The surface our nanobody covers, on an ABM domain-containing protein, is where strands, helices and a loop meet: a hydrophobic patch with charged residues around it.

Here is the target: MPIARYWVVKTGGNEVTEDMVNVWKENFLDYAMQNGCLRGALVADDERIIAVSMWPDMAALEAVVESDHYSVIGEAVGASWGAGGIDLSEDIEFVCNGDVLAMMVPGGM

And the starting nanobody: QVQLQESGGGLVQPGGSLRLSCAASGSTLGGFTIGWYRQPPGKQREWVATIQFDGKTRYADSVKGRFAISRDNAKNTVYLQMNDLKPEDTAVYYCNADGAFWYSWGQGTQVTVSS

The predicted pose of the binder on its target:
């Protein structure tokens, strides 16, 4: 069963900069895509950022989130976003890892 | 990085109760979803209960109505109250802290339900 992981952080009215997006993409998403992630997205509105990633199963997700490198990624992203006023340890609203119950892809379901 | 230590496991008779504790250090629990999981003998680890930072709780069907997860922010600790224990609840119980880029497991505490 595919797994979707997402988390939500408040912006507190702070701007989401291109540098913040690039640090997340270059540190987390590149690593995740090399290690079994099927796809990911960073989504924002005025109030929040949502990070989404999709995995073939919980074991694939756990291999990444339990890795030593994952905490190194967290330090890099946390420092960049923290400098922009967004605190990944204090402003998190939600973290979820859930089964994908329905999905449609081109040419299939 | 947050570090977790479970305690409160032990041997209990069917129908009995235990309260497990998950004490955190290195960070406050405010930005984490905290879960309890268990690994029965010879089986894979399975989800038991979750509490989010806003206090919302979810439970596996097998424990719903018997277990209650709660949080004490002053003590930086999450609890699992287990009532009406059954032999099938026998397992090593783990807590997990899940944040944006932090994903930590405790060492586990053994719960044995036996007559």
């Amino acid at each position: 069963m595919p797994i979707a992981r997402y988390w939500v952080v408040k912006t507190g009215g702070n701007e989401v900069t291109e540098d913040m997006v690039n640090v997340w993409k270059e540190n987390f998403l590149d690593y995740a895509m090399q290690n079994g992630c099927l796809r990911g997205a960073l989504v924002a509105d005025d109030e929040r950022i949502i990070a989404v990633s999709m995995w073939p199963d919980m074991a694939a997700l756990e291999a990444v989130v339990e890795s030593d490198h994952y905490s190194v990624i967290g330090e890099a992203v946390g420092a960049s976003w923290g400098a922009g006023g967004i605190d990944l340890s204090e402003d998190i609203e939600f973290v979820c890892n859930g089964d994908v119950l329905a999905m449609m892809v081109p040419g299939g379901m | 990085q947050v570090q977790l230590q479970e305690s409160g496991g032990g041997l209990v008779q069917p129908g009995g109760s235990l309260r497990l504790s998950c004490a955190a250090s290195g960070s406050t629990l405010g930005g984490f979803t905290i879960g309890w999981y268990r690994q029965p003998p010879g089986k894979q680890r399975e989800w038991v209960a979750t509490i989010q930072f806003d206090g919302k709780t979810r439970y596996a069907d097998s424990v719903k109505g018997r277990f209650a997860i709660s949080r004490d922010n002053a003590k930086n600790t999450v609890y699992l109250q287990m009532n009406d224990l059954k032999p099938e609840d026998t397992a090593v119980y783990y807590c997990n802290a899940d944040g944006a880029f932090w994903y930590s497991w405790g060492q586990g505490t053994q719960v044995t339900v036996s007559s």

Every structure and change in binding here is computed, with nothing measured at the bench. Numbering runs sequentially along each chain, not by an antibody scheme. Edits are always to the nanobody, and each variant is built on, and compared with, the best design so far.

## Variant 1: T33V, F53V, D98L

We begin at the target's strands. T33 hydrogen-bonds to their backbone at V95, F53 rests on target I92 and E93, and D98 forms a salt bridge with target R5. Predicted affinity with these edits: much worse. No reliable pose emerges to tell us why.

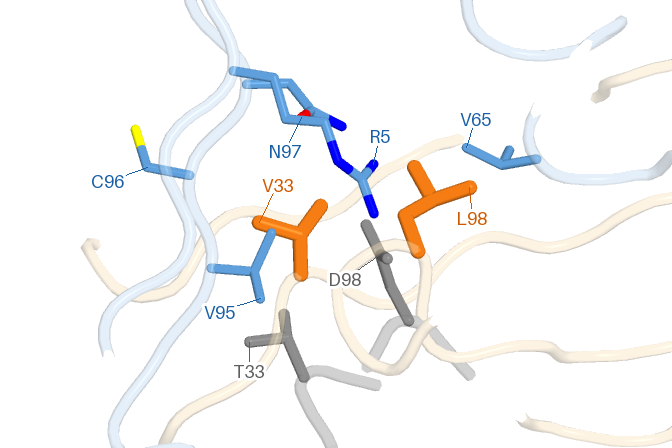
D98L and T33V, with old side chains gray, new ones orange, and target residues including R5, V95 and N97 blue. Each close-up shows one of several predicted models, with close polar atoms joined by dashes; the description keeps to bonds found in a majority of the models.

## Variant 2: D98W

Besides pairing with R5, D98 touches the target's V95 and hydrogen-bonds to its N97. The modelled affinity with tryptophan trails the starting design's badly. The pose becomes uncertain; lost charge and added bulk are both plausible causes.

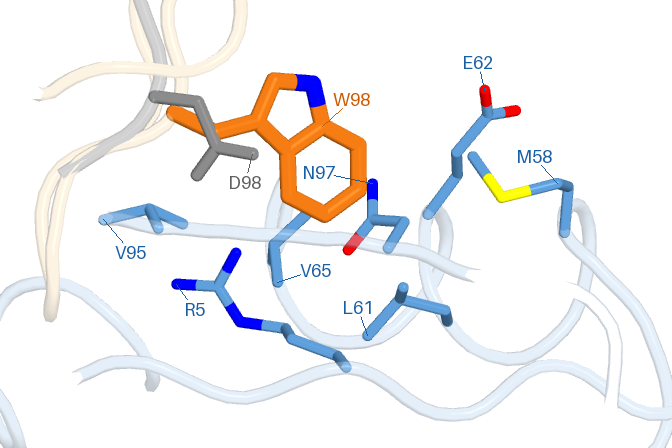
D98W with target R5, V95 and N97.

## Variant 3: T28N, G99I, W102L

T28 grazes target E90, G99's backbone hydrogen-bonds to target R5, and W102 leans on target L88. Checked in silico, this looks like a major downgrade. Without a trustworthy pose, we cannot single out a cause.

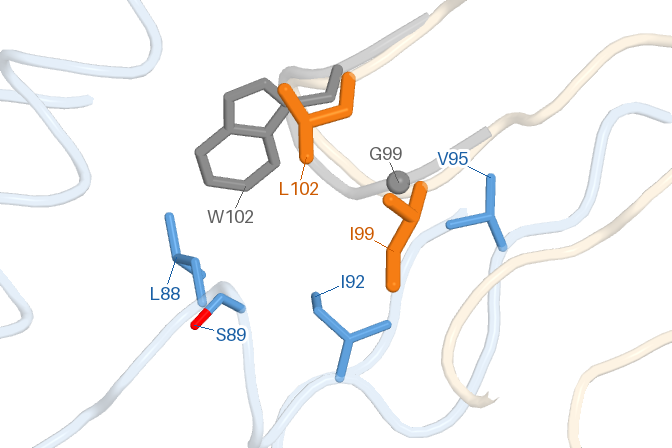
G99I and W102L with target L88, S89 and I92.

## Variant 4: T33V

Now T33V alone, removing the hydroxyl by target V95's backbone. The predicted grip is about as tight as before, and we keep threonine. Valine nestles against V95, perhaps offsetting the missing hydrogen bond, while binder A100 slips off target I92.

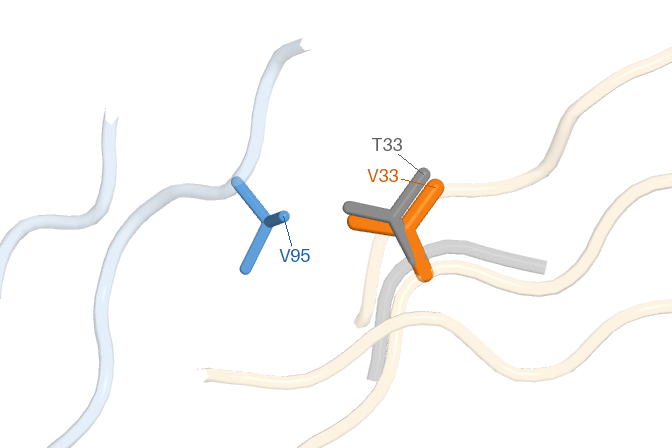
T33V with target V95.

## Variant 5: G31L, F53Y, F101L

G31 brushes target S89 and I92, F53 lies on the strand edge, and F101 sits among target W7, F28, Y70, I73, G74, V77 and L88. Binding is predicted to deteriorate sharply. No dependable pose results. Leucine may underfill that hydrophobic pocket, though it isn't tested alone.

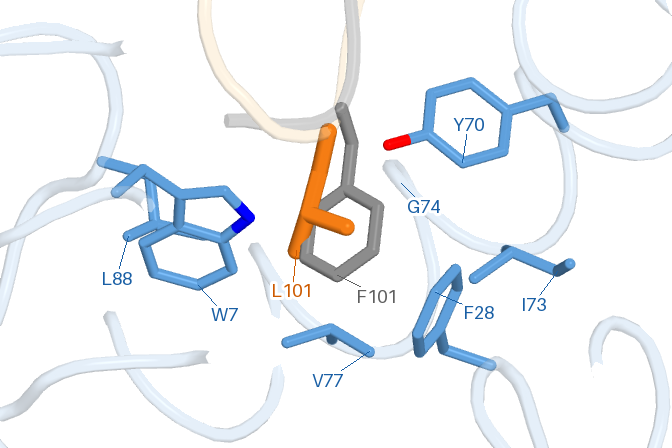
F101L with target W7, F28 and Y70.

## Variant 6: A100V, F101L, Y103F

In CDR3, A100 meets target W7, L88 and I92, F101 fills its pocket, and Y103 hydrogen-bonds to target E62. On this prediction, the edits would make binding far weaker. The nanobody cannot be placed with confidence, suggesting that even conservative edits can together spoil this loop's fit.

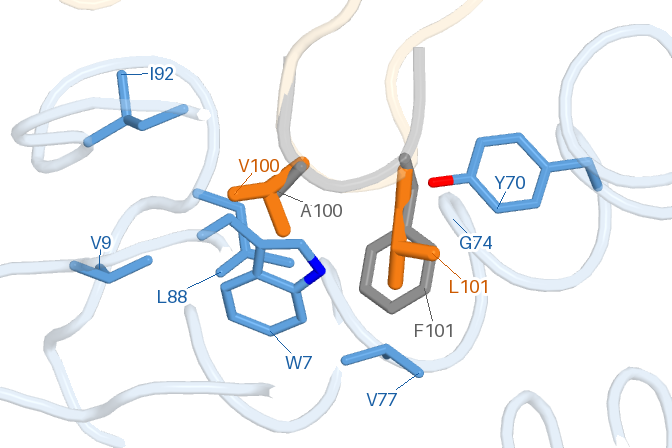
F101L and A100V with target W7, Y70 and L88.

## Variant 7: G99R

G99 holds target R5 through its backbone. Predicted affinity with arginine: roughly maintained, so glycine stays. Arginine reaches target S89 and I92, hydrogen-bonding to S89's backbone. But A100 loses its hydrogen bond to target W7 and contact with L88, and Y103 its bond to target E62. Gains and losses may cancel.

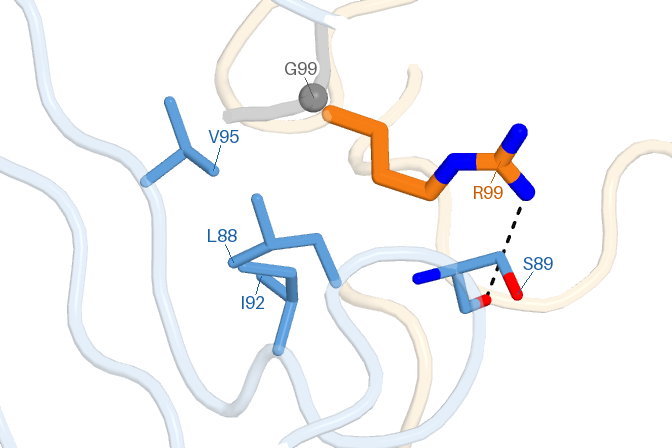
G99R with target S89 and I92.

## Variant 8: D98F, F101L, Y103F

These positions supply the salt bridge to target R5, the ring in the pocket and the hydrogen bond to target E62. Computed affinity falls far short of the best design so far. There is no credible pose, although losing the aspartate is again a suspect.

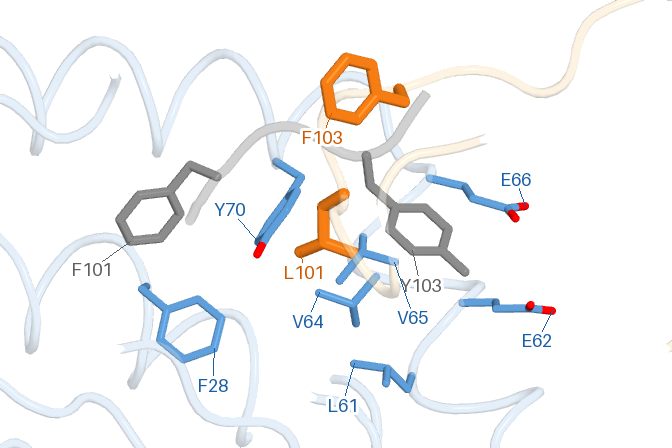
F101L and Y103F, laid onto the earlier design's pose, with target F28, E62 and Y70.

## Variant 9: G99L, A100G, F101N

G99 and A100 both offer backbone hydrogen bonds to target R5, next to F101 in its pocket. In silico, this looks like a severe downgrade. The pose is unresolved, but a polar asparagine would seem ill suited to such greasy surroundings, and glycine could loosen the loop.

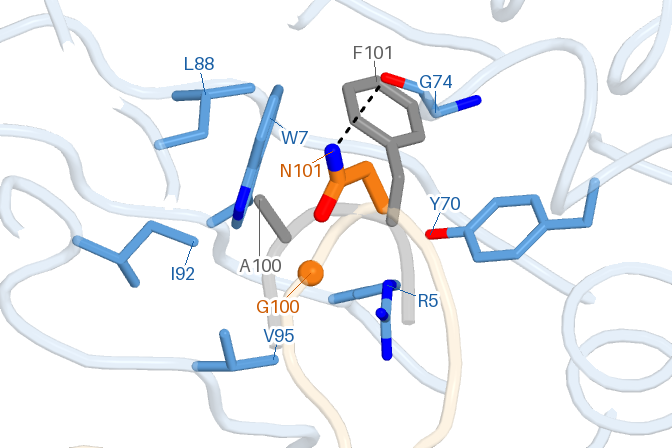
F101N and A100G with target W7, Y70 and L88.

## Variant 10: W102V

W102 lays its large ring against L88 in the target's loop. With valine, the modelled grip is tighter than before, and we carry W102V forward.

Valine itself only skims target R5 and Y70. Binder F101 gains a backbone hydrogen bond to target Y70, while A100 loses its own to target R5, W7 and Y70. The smaller residue may let CDR3 resettle, but the contacts alone don't explain the gain.

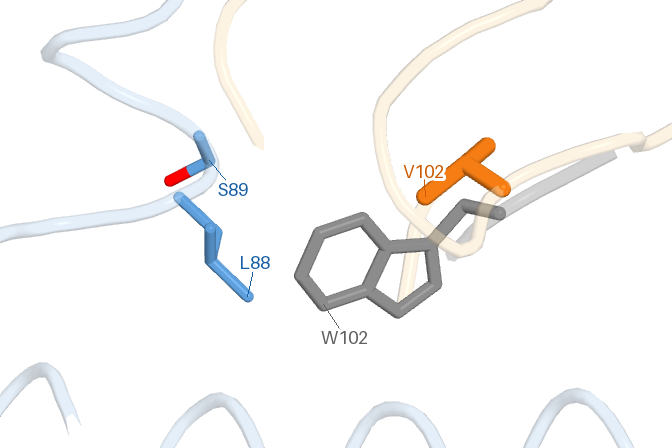
W102V with target L88 and S89.

## Variant 11: D98L, V102T, Y103K

D98 holds target R5 and N97, V102 makes only glancing contact, and Y103 lies along target E62, V65 and E66. Binding is expected to deteriorate greatly. We get no reliable structure, as with every earlier replacement of D98.

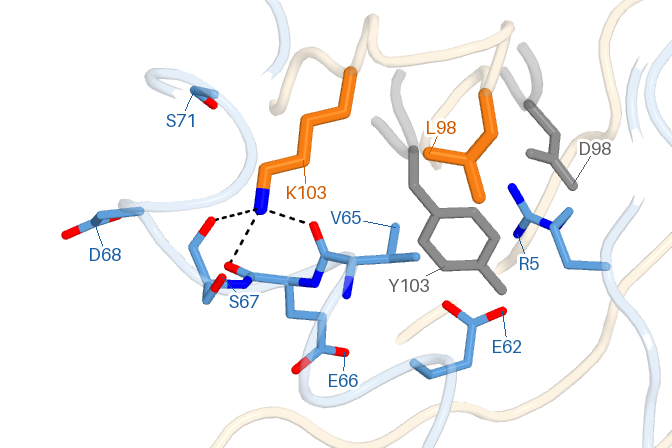
Y103K and D98L with target R5, E62 and E66.

## Variant 12: D98T

Here a small, neutral, polar residue replaces the partner of target R5 and N97. On this prediction, D98T would make binding far weaker, leaving no convincing pose. Bulk can hardly be blamed this time, so the negative charge probably matters.

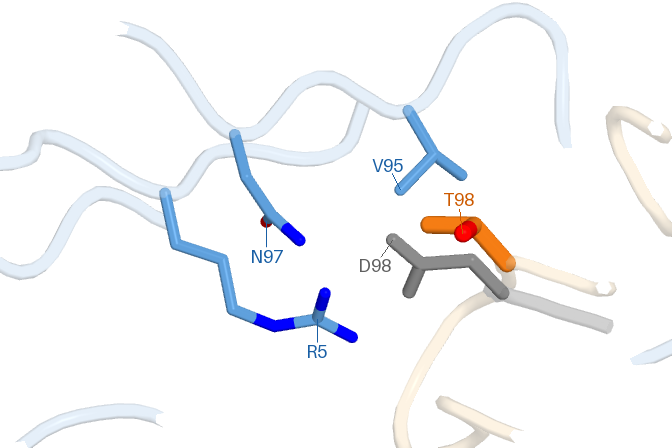
D98T with target R5, V95 and N97.

## Variant 13: F53H

F53, in CDR2, now rests against target E93 and F94. Computed affinity with histidine: essentially maintained, and phenylalanine stays. Histidine keeps only the E93 contact, suggesting that a large hydrophobic ring is dispensable here.

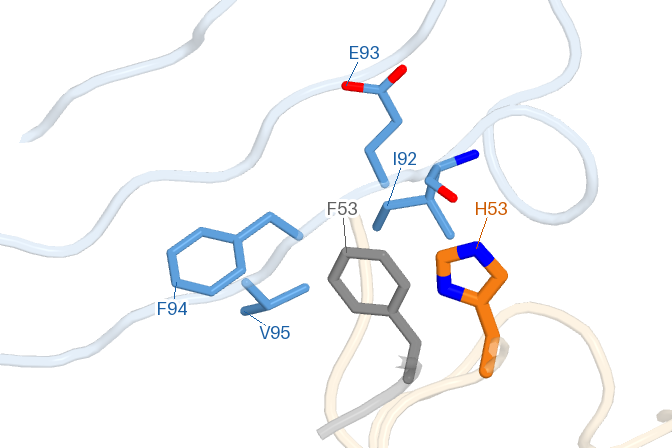
F53H with target E93 and F94.

## Variant 14: Y103F

Y103 lies on a target helix, hydrogen-bonding to E62, and this edit removes just its hydroxyl. The predicted affinity trails that of the best design so far. The ring still meets target V65 and E66 but loses E62 altogether, so the hydroxyl's bond to that carboxylate appears useful.

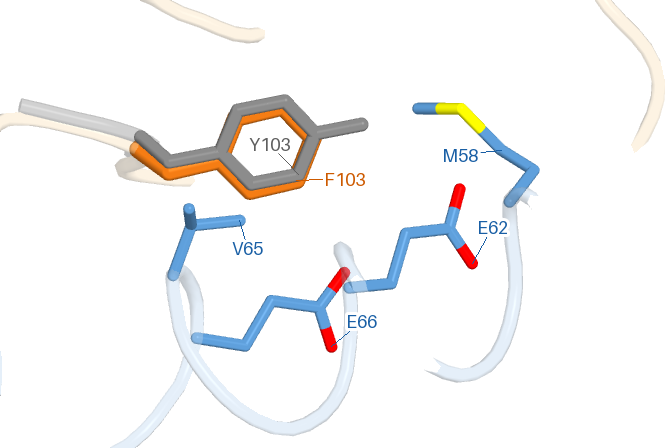
Y103F with target E62, V65 and E66.

## Variant 15: T28K, G30S, G31K

In CDR1, T28 currently hydrogen-bonds to target E90, G30 has no lasting partner, and G31 grazes target S89 and I92. Checked in silico, this looks like an upgrade, and all three edits go forward.

K31 lies against target E90, forming a salt bridge and a hydrogen bond to its backbone, while F53 picks up target V95. Neither K28 nor S30 holds a steady contact. Lysine beside an acidic loop residue is an appealing explanation, but no variant isolates it.

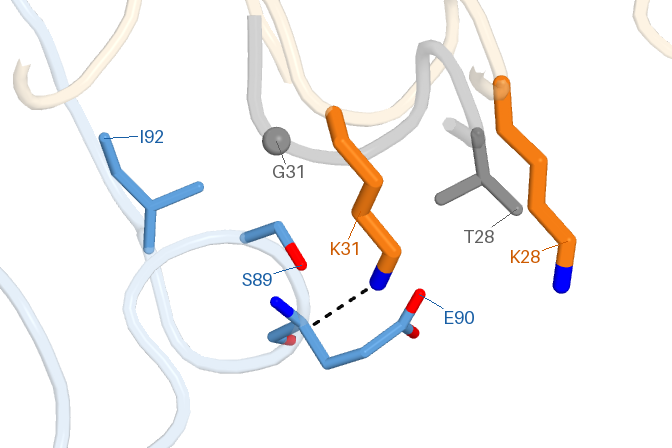
G31K and T28K with target S89, E90 and I92.

## Variant 16: T33R, F53S, A100P

T33 now scarcely reaches target V95, F53 spans target I92 through V95, and A100 touches target W7 and L88. The predicted grip is far tighter than before, so we keep all three.

R33 presses on target V95, S53 retains target I92 and E93, and P100 adds I92. Binder K31 gains I92 too, though its salt bridge goes, and binder F32 settles onto target S89 and I92. Proline may stiffen CDR3, and serine may let CDR1 move closer, but the credit belongs to the set.

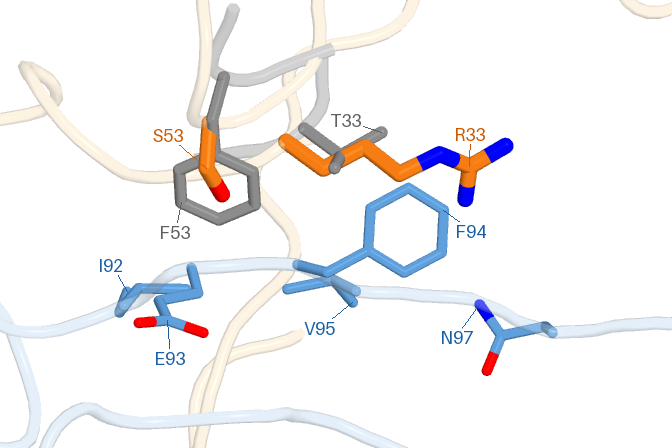
F53S and T33R with target I92, E93 and V95.

## Variant 17: K28R, G99D, Y103I

K28 brushes target E90, G99's backbone holds target R5, and Y103 bonds to target E62. Modelled binding deteriorates steeply, with no dependable pose. Losing tyrosine's hydroxyl and ring may contribute, as may a new acid beside binder D98.

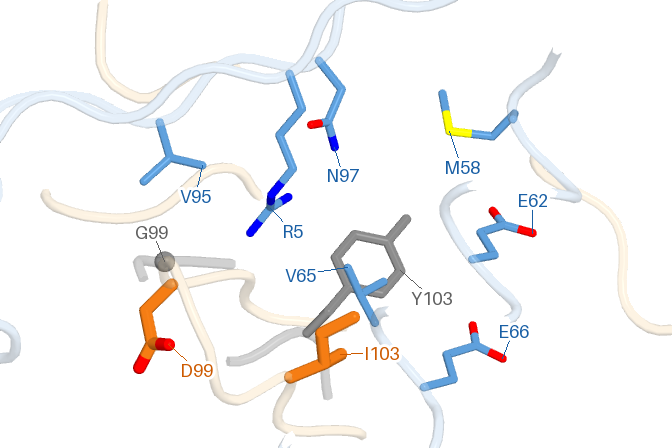
Y103I and G99D with target R5, E62 and E66.

## Variant 18: Q52W, P100F, F101W

Q52 touches target F94 and hydrogen-bonds to V95's backbone, while P100 and F101 cover the hydrophobic patch around target W7. On this prediction, the edits would make binding much weaker. All three add bulk, so crowding is plausible, but the pose is too uncertain to say.

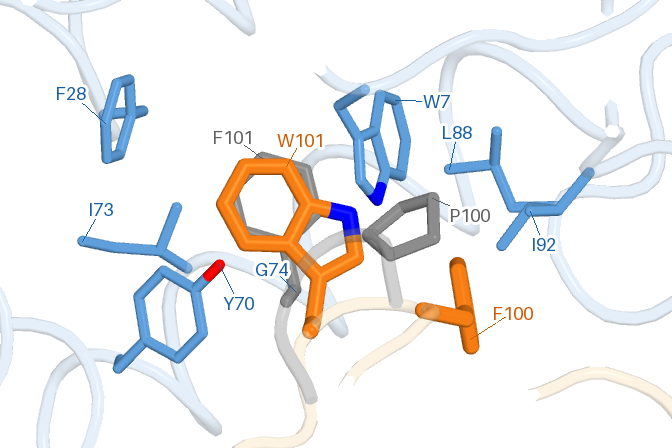
F101W and P100F with target W7, F28 and Y70.

## What this target wants

The best design overall is variant 16: QVQLQESGGGLVQPGGSLRLSCAASGSKLSKFRIGWYRQPPGKQREWVATIQSDGKTRYADSVKGRFAISRDNAKNTVYLQMNDLKPEDTAVYYCNADGPFVYSWGQGTQVTVSS

It carries T28K, G30S, G31K, T33R, F53S, A100P and W102V. Its interface is confidently modelled, and its predicted binding is far better than at the start.

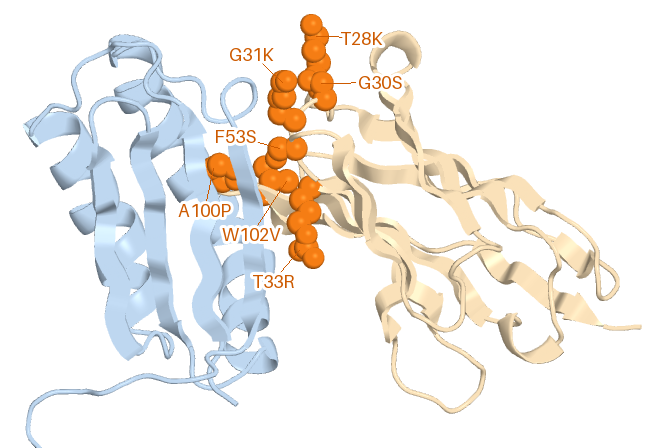
The final complex, target pale blue and binder pale orange, with side chains that differ from the start as orange spheres.

The predictions favor an interface anchored by CDR3. Keep aspartate at 98 for target R5 and N97, phenylalanine at 101 for the hydrophobic pocket, and tyrosine at 103 for target E62, with framework W105 bonding to target E66. The case for F101 rests on its contacts and on combined edits only. Compact residues fit alongside: proline at 100, and valine over tryptophan at 102.

Along the target's loop and strand edge, the predictions favor binder K31 by target E90, F32 on target I92, R33 and Q52 at target V95, and a small serine at 53, though the edits among these succeed as groups.

Above all, they argue against removing the charge at 98 or the hydroxyl at 103, and against reshaping the pocket-filling 101 together with its neighbors.